# Designing a nanobody against D-alanine--poly(phosphoribitol) ligase subunit 2

The target is bacterial D-alanine--poly(phosphoribitol) ligase subunit 2: MADLSAVITGFIRENFIAGRSDVSIDPDESLIESGIMDSTGVLELVEYLESTFDIKVEDEELVPENLETVNNIITFLRAKGVA

The starting nanobody, numbered sequentially rather than by an antibody scheme: QVQLQESGGGLVQAGGSLRLSCAASERLSGLYVVGWFRQGPGKEREFAAAITWRRGSTYYADSVKGRFTISRDNDKNTVYLQMNSLKPDDTAVYYCAAERLFRSGNIYDPNGYRYWGQGTQVTVSS

The two are predicted to dock like this:
């Protein structure tokens, strides 16, 4: 069983905060408002999710409710059938 | 900063056709959606059609489905709206608008778009 929180947090840490383990990522904090992720980062995140979990993200699904926080991303992945 | 310029409007008889163009000032990234909105006399701006850059998904208002076709040319940074079987009710100022999918939240809502062209008048005479 994959720990989605650990996988998603690990990707964010490696790609948007240079792998720093001393930076805390609140799973309910906006990745955009905190400055961790910008609009280009959203595209990188989506490409990662599609390849890692073998899912298709539709253009209309690219909304903050699905992708703005770690918990949003986890909920979205579960809705796409990722356990 | 995206700047948009519409062209192709004019006067046409009912049943006729027009092709609108919306040229963007810079190459749009894969996150962008471009929509066409229209505003008739005394009315609010309403959605007509949209196309996404990422997958080329197209969306249409029910009132224009089957008559209007939205398309894009990535090399020219241009979106087209082919309007066929035009009716007097299609008379409006047509605006193109752009926004990033993630910021838009709702591609059908004009309030979801930051970048707007100046508009082009389409008049359909009976």
């Amino acid at each position: 069983m994959a720990d989605l929180s650990a996988v998603i947090t690990g990707f964010i840490r490696e790609n948007f905060i240079a792998g720093r383990s001393d930076v805390s990522i609140d799973p309910d904090e906006s990745l955009i408002e905190s400055g961790i992720m910008d609009s280009t980062g959203v595209l990188e995140l989506v490409e990662y999710l599609e390849s890692t979990f073998d899912i298709k993200v539709e253009d209309e699904e690219l909304v903050p409710e699905n992708l703005e926080t770690v918990n949003n991303i986890i909920t979205f992945l579960r809705a796409k059938g990722v356990a | 900063q995206v700047q948009l310029q519409e062209s192709g409007g004019g006067l046409v008889q009912a049943g006729g056709s027009l092709r609108l163009s919306c040229a963007a000032s810079e190459r749009l990234s894969g996150l962008y959606v471009v929509g066409w909105f229209r505003q008739g006399p005394g009315k609010e701006r309403e959605f007509a059609a949209a196309i996404t850059w990422r997958r080329g998904s197209t969306y249409y208002a029910d009132s224009v489905k089957g008559r209007f076709t939205i398309s894009r040319d990535n090399d020219k940074n241009t979106v087209y709206l082919q309007m066929n079987s035009l009716k007097p009710d299609d008379t409006a100022v047509y605006y193109c608008a752009a926004e990033r999918l993630f910021r838009s939240g709702n591609i059908y809502d004009p309030n979801g778009y930051r970048y707007w062209g100046q508009g082009t008048q389409v008049t359909v005479s009976s």

Every structure and outcome here is a model's prediction, and none comes from an experiment.

## The nanobody's three binding loops

How would editing the nanobody with R55K in CDR2 and F102W in CDR3 change the predicted interaction?

Result: It would weaken it, so the starting design remains the incumbent, the best so far. Lysine keeps the positive charge and tryptophan enlarges the aromatic ring. Neither design can be placed reliably on the target, so no contacts explain the loss.

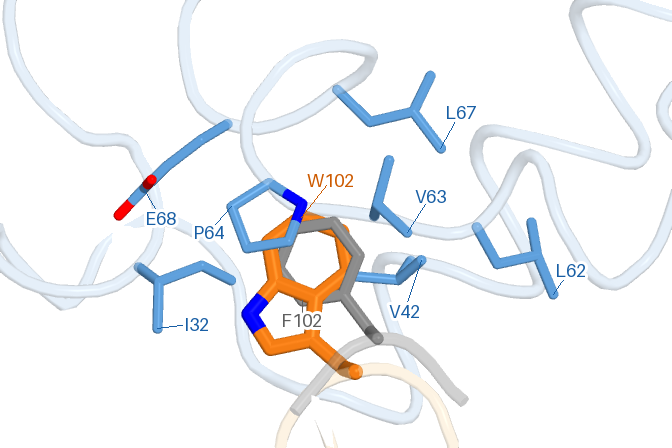
F102W near target I32, V42 and L62, with the old side chain gray, the new one orange and target residues blue. Dashes in these pictures mark polar contacts in a single prediction; a bond that most other predictions lack is treated as absent in the text.

Do L31S in CDR1 and T52P in CDR2 favour or disfavour predicted binding?

Result: They disfavour it. Serine removes hydrophobic bulk, while proline restricts the backbone and removes a hydroxyl. The binding mode stays uncertain, and neither edit can be blamed individually.

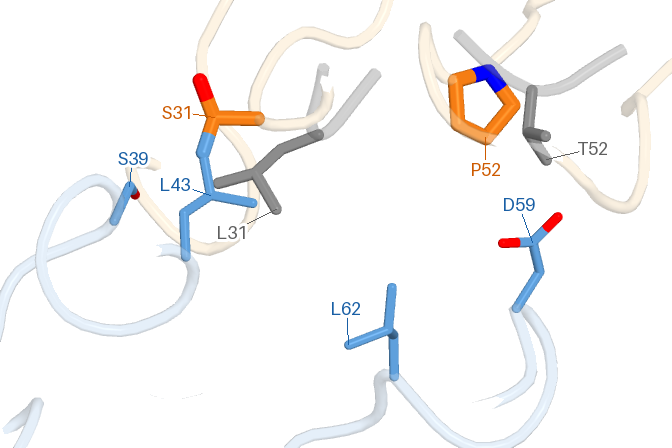
L31S and T52P near target S39, L43, D59 and L62.

Will the target be bound less tightly after L31R alone?

Result: Yes, less tightly, the model predicts. A long, positive side chain replaces a hydrophobic one in CDR1, but there is still no dependable complex to interpret.

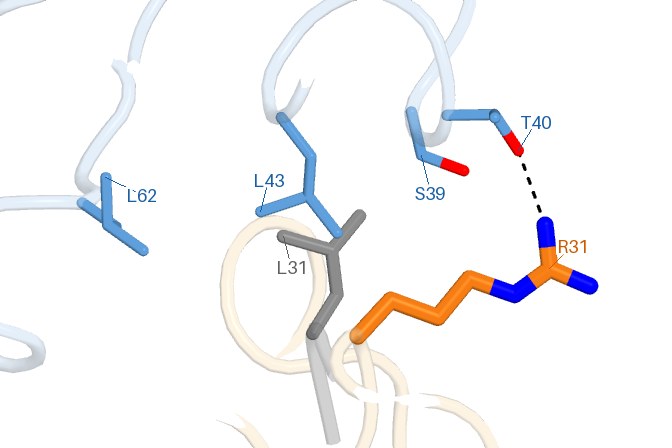
L31R near target S39, T40 and L43.

How would R54V in CDR2, together with F102L, change the modelled interaction?

Result: It would weaken it. The mutant gives up a positive charge and an aromatic ring for smaller aliphatic groups, and its position on the target is unresolved.

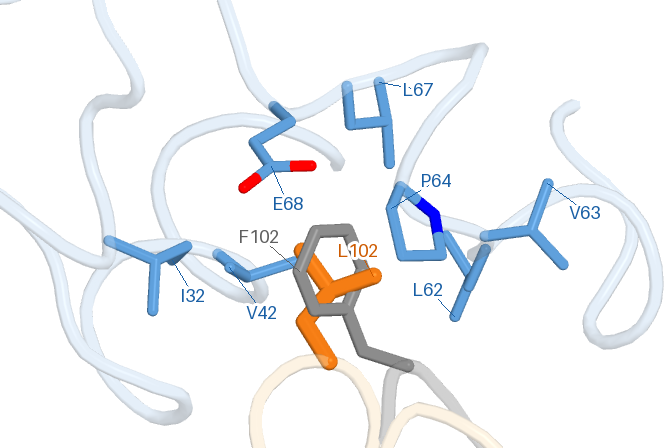
F102L near target I32, V42, L62 and V63.

Does F102L by itself favour or disfavour predicted binding?

Result: It disfavours it. With R54 retained, this mutant isolates the CDR3 edit. Leucine appears a poorer choice than phenylalanine, though no trustworthy contacts show why.

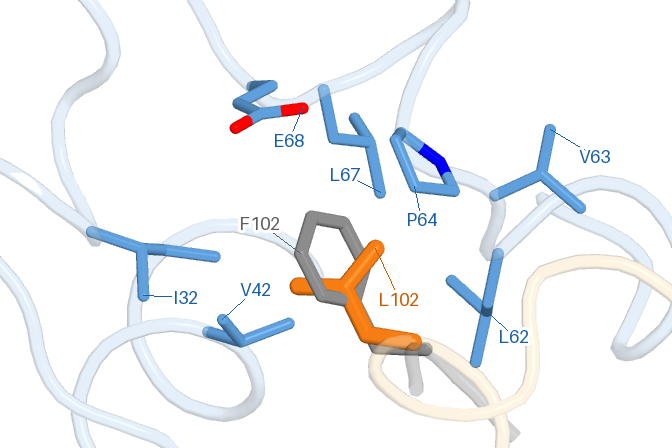
F102L beside target V42, V63, P64 and L67.

Will the target be bound less tightly after Y59H in CDR2?

Result: Yes, weaker binding is predicted. Histidine is shorter and more polar than tyrosine, but with both placements uncertain the cause is unknown.

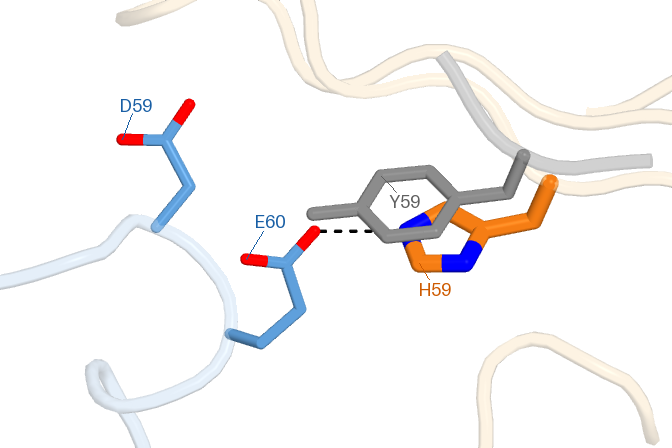
Y59H near target D59 and E60.

How would L31R combined with R100I in CDR3 change the predicted interaction?

Result: It would strengthen it, and this mutant becomes the incumbent. A well-defined complex now appears. Nanobody R31 hydrogen-bonds to target S39 and lies against S39 and L43, both helical residues, while nanobody I100 also rests against S39.

Since L31R alone loses, R100I makes the difference when R31 is present. A compact, uncharged side chain may fit beside target S39 better than another arginine. R100I is never tried alone, so it may still depend on R31.

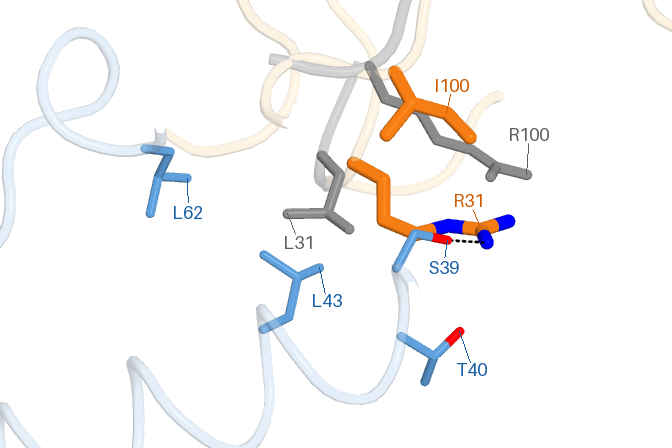
L31R and R100I near target S39, T40 and L43.

## CDR2 and the target's acidic residues

Does Y59H favour or disfavour predicted binding in this new background?

Result: It disfavours it. In the incumbent, nanobody Y59 hydrogen-bonds to target E60, whereas the mutant has no reliable placement. Histidine may lack the reach or shape that this position needs.

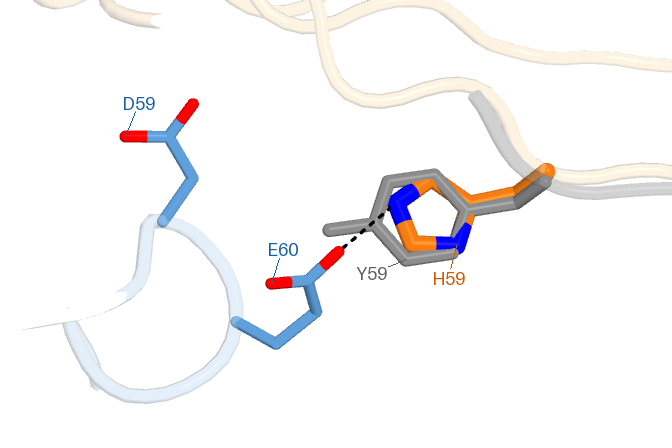
Y59H beside target D59 and E60.

Will the target be bound less tightly after S57Y in CDR2?

Result: Yes, far less tightly, by prediction. Nanobody S57 sits against target D59 and hydrogen-bonds to it, and with tyrosine the complex becomes uncertain. Both side chains carry a hydroxyl, so the likely problem is a large ring where a short donor fits.

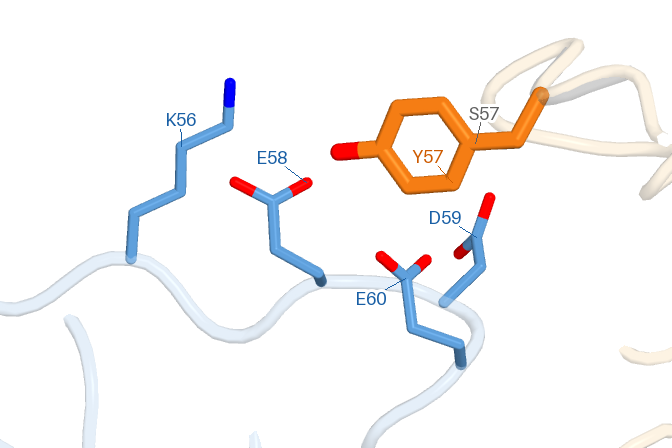
S57Y, laid onto the earlier design's pose, near target K56, E58, D59 and E60.

How would R55G in CDR2 change the computed interaction?

Result: It would weaken it greatly. Nanobody R55 forms a salt bridge with target E50, hydrogen-bonds to the backbone of target V57 and lies along target K56 and D59, despite K56's like charge. Its own backbone also bonds to D59. Glycine removes the side chain and may loosen the loop, and the model can no longer settle on a complex.

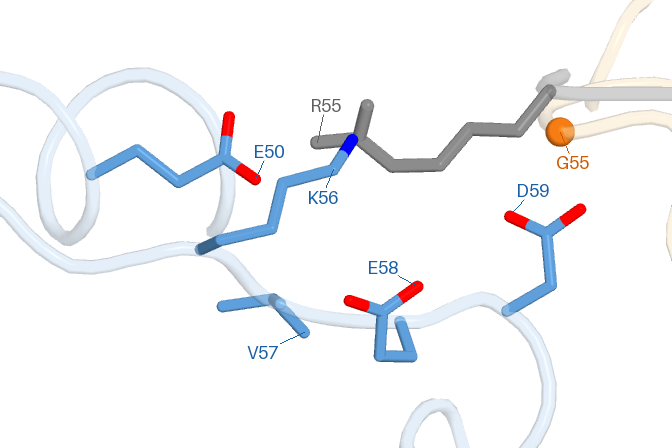
R55G near target E50, K56, V57 and D59.

Does R55S favour or disfavour predicted binding?

Result: It strongly disfavours it, again leaving the placement uncertain. Serine is less flexible than glycine and can donate a hydrogen bond, yet it does not rescue the design. This suggests that arginine's reach and charge matter, beyond any effect on loop stiffness.

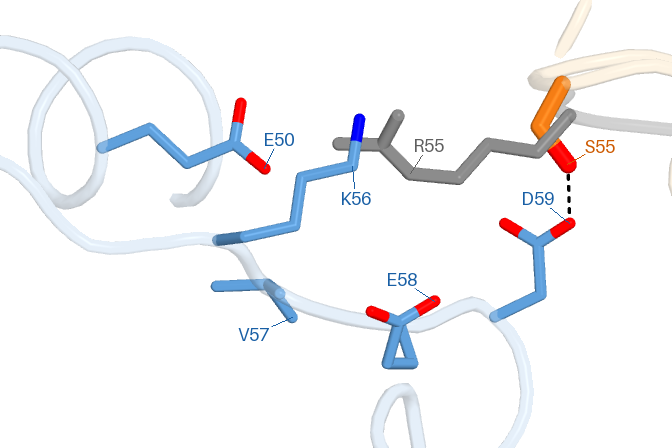
R55S near target E50, K56, V57 and D59.

## CDR1 and the surface around target D59 and E60

Will the target be bound less tightly after S29D in CDR1?

Result: No, far more tightly, the model predicts, and S29D joins the incumbent. Neither serine nor aspartate touches the target consistently, so contacts do not explain the gain. An indirect effect on the loop's shape is possible.

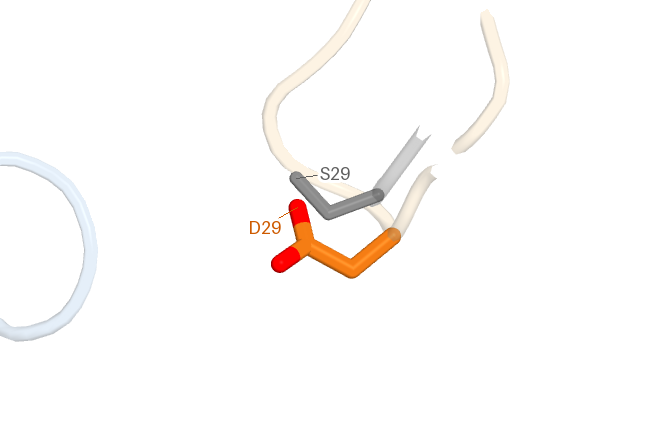
S29D, with no target residue close enough to be drawn.

How would Y59R change the predicted interaction?

Result: It would weaken it. Nanobody Y59 leans against target E60 and hydrogen-bonds to it, while arginine keeps the contact and forms a salt bridge. A new charge pair need not help, because both partners must shed water and arginine must give up mobility. Tyrosine's long, rigid ring may suit this spot better.

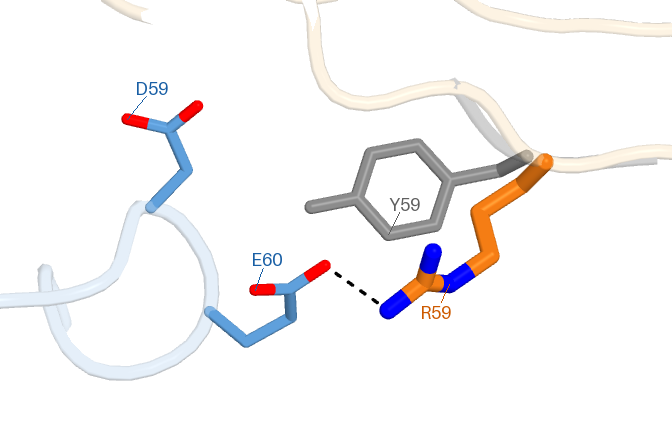
Y59R beside target D59 and E60.

Does L101Y in CDR3 favour or disfavour predicted binding?

Result: It disfavours it. Nanobody L101 nestles against target D59 and L62. Tyrosine keeps those contacts, reaches target E60 and hydrogen-bonds to the backbone of target D59. The added contacts do not explain the loss, though the larger ring may fit less comfortably.

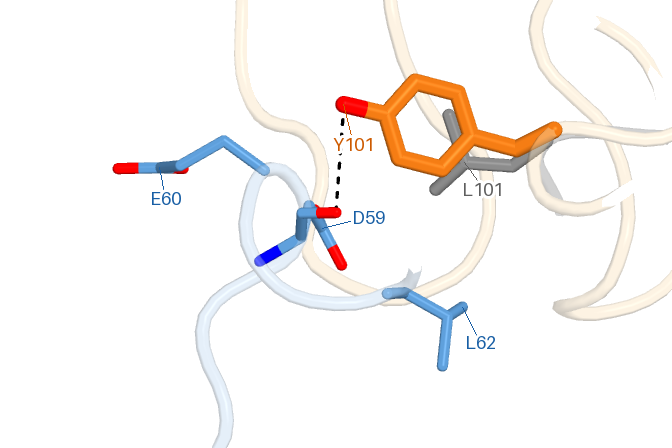
L101Y near target D59, E60 and L62.

Will the target be bound less tightly after T52I and Y59T, both in CDR2?

Result: Yes, less tightly in the model. Isoleucine still touches target D59 but cannot make threonine's hydrogen bond, and nanobody T59 loses tyrosine's hold on target E60.

Neighbouring contacts shift too. The backbone of nanobody S57 bonds to target D59 and nanobody F102 reaches target E68, while nanobody R54 leaves target L62 and nanobody L101 leaves target D59. Either edit could be responsible.

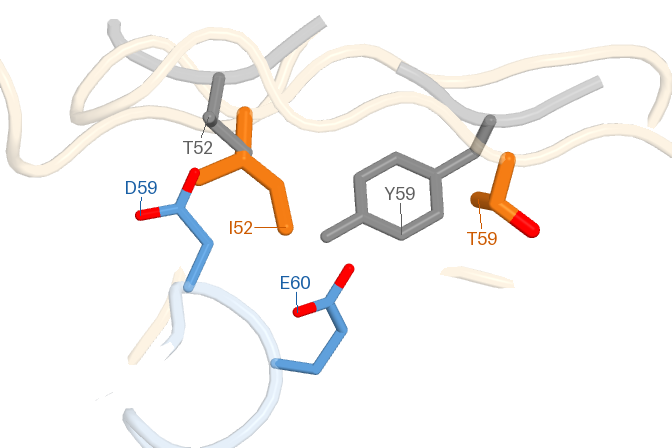
T52I and Y59T near target D59 and E60.

How would R31D together with Y59R change the predicted interaction?

Result: It would weaken it greatly. The incumbent's R31 engages target S39 and L43, and its Y59 engages target E60, but the mutant cannot be positioned with confidence. Y59R alone costs less and preserves the complex, so R31D probably adds to the damage. A short, negative side chain is a poor substitute for a long hydrogen-bond donor.

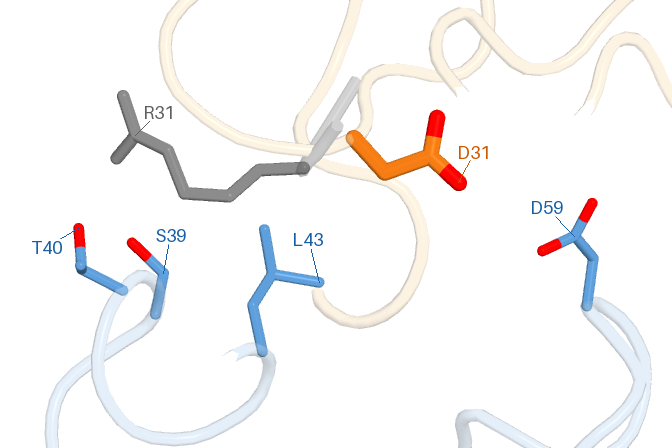
R31D, laid onto the earlier design's pose, near target S39, T40 and L43.

## CDR1, CDR3 and the target's hydrophobic surface

Does G30D in CDR1 favour or disfavour predicted binding?

Result: It favours it, and G30D is carried forward. Both glycine and aspartate only graze target L43. Elsewhere, nanobody Y108 gains a hydrogen bond to target E60 as nanobody Y59 loses its own, so that particular Y59 bond is evidently dispensable. The exchange does not clearly explain the gain, and replacing glycine may simply steady the loop.

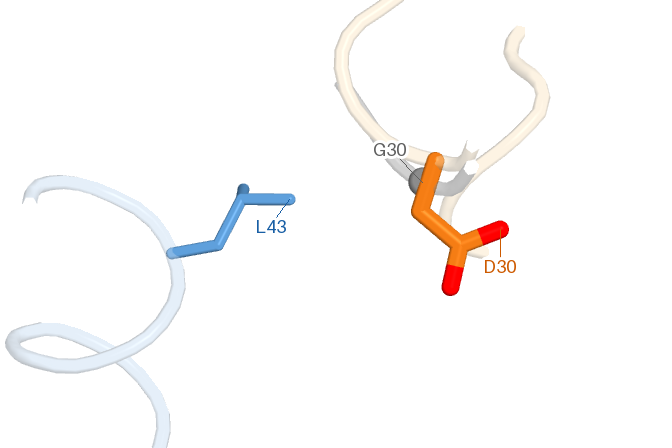
G30D near target L43.

Will the target be bound less tightly after I100M in CDR3?

Result: Yes, a looser hold is predicted. Nanobody I100 sits against target S39, whereas methionine only brushes it. The branched, compact isoleucine probably fills this space better than a long, flexible chain.

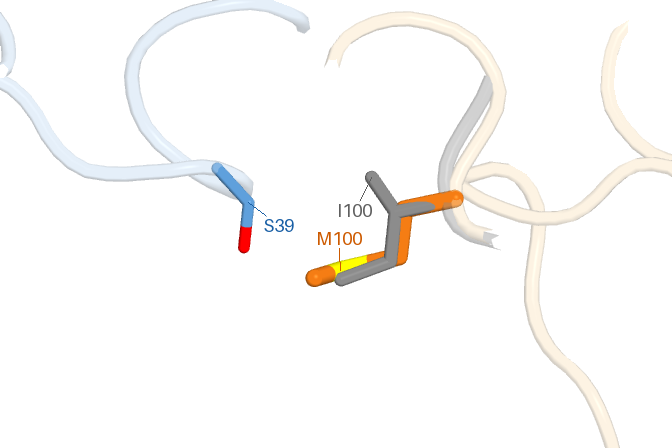
I100M beside target S39.

How would T52S combined with F102L change the predicted interaction?

Result: It would weaken it greatly. Serine retains the hydrogen bond to target D59 but loses threonine's snug fit. Nanobody F102 covers target I32, V42, L62, V63, P64 and L67, of which leucine reaches only V42 and V63.

Nanobody R55 also loses its backbone bond and contact with target D59, and nanobody S57 loses its hydrogen bond there. Nanobody Y59 now touches and bonds to target D59, while nanobody D30 nears the like-charged target E47. Reduced hydrophobic coverage is a plausible cause, consistent with F102L losing earlier, but T52S may contribute.

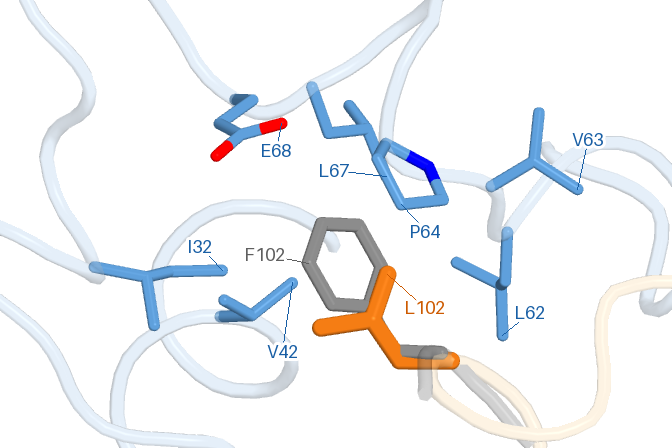
F102L near target I32, V42, L62, V63, P64 and L67.

## What the target wants from a binder

The best design carries S29D, G30D, L31R and R100I. It has a confidently modelled interface and is predicted to bind far better than the start.

Its sequence: QVQLQESGGGLVQAGGSLRLSCAASERLDDRYVVGWFRQGPGKEREFAAAITWRRGSTYYADSVKGRFTISRDNDKNTVYLQMNSLKPDDTAVYYCAAEILFRSGNIYDPNGYRYWGQGTQVTVSS

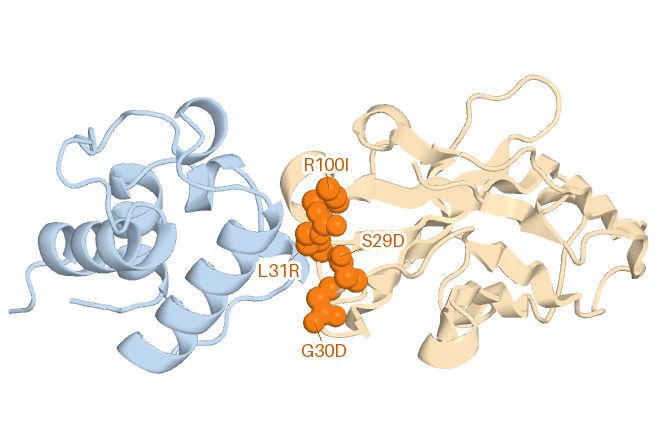
The whole final complex, with the target pale blue, the nanobody pale orange and the side chains that differ from the start as orange spheres.

The predictions favour a hydrophobic anchor beside a polar network. Nanobody F102 spreads over the target's nonpolar patch around V42 and L62, with nanobody L101 alongside. In CDR2, R54 and R55 form salt bridges with target E50, and R54 also pairs with target D59. Small hydroxyl side chains at nanobody T52 and S57 bond to that same aspartate, while tyrosines at nanobody positions 59 and 108 meet target E60.

At target S39 and L43, the predictions favour nanobody R31 paired with the branched I100. They also favour aspartates at nanobody positions 29 and 30, for reasons the contacts leave open.

They disfavour shortening nanobody R55, enlarging S57 or L101 to tyrosine, shrinking F102, swapping I100 for methionine, replacing Y59 with histidine or arginine, and probably placing an acid at position 31. On this target, an extra hydrogen bond or salt bridge does not by itself improve predicted binding, and the fit of the side chain appears to matter as much.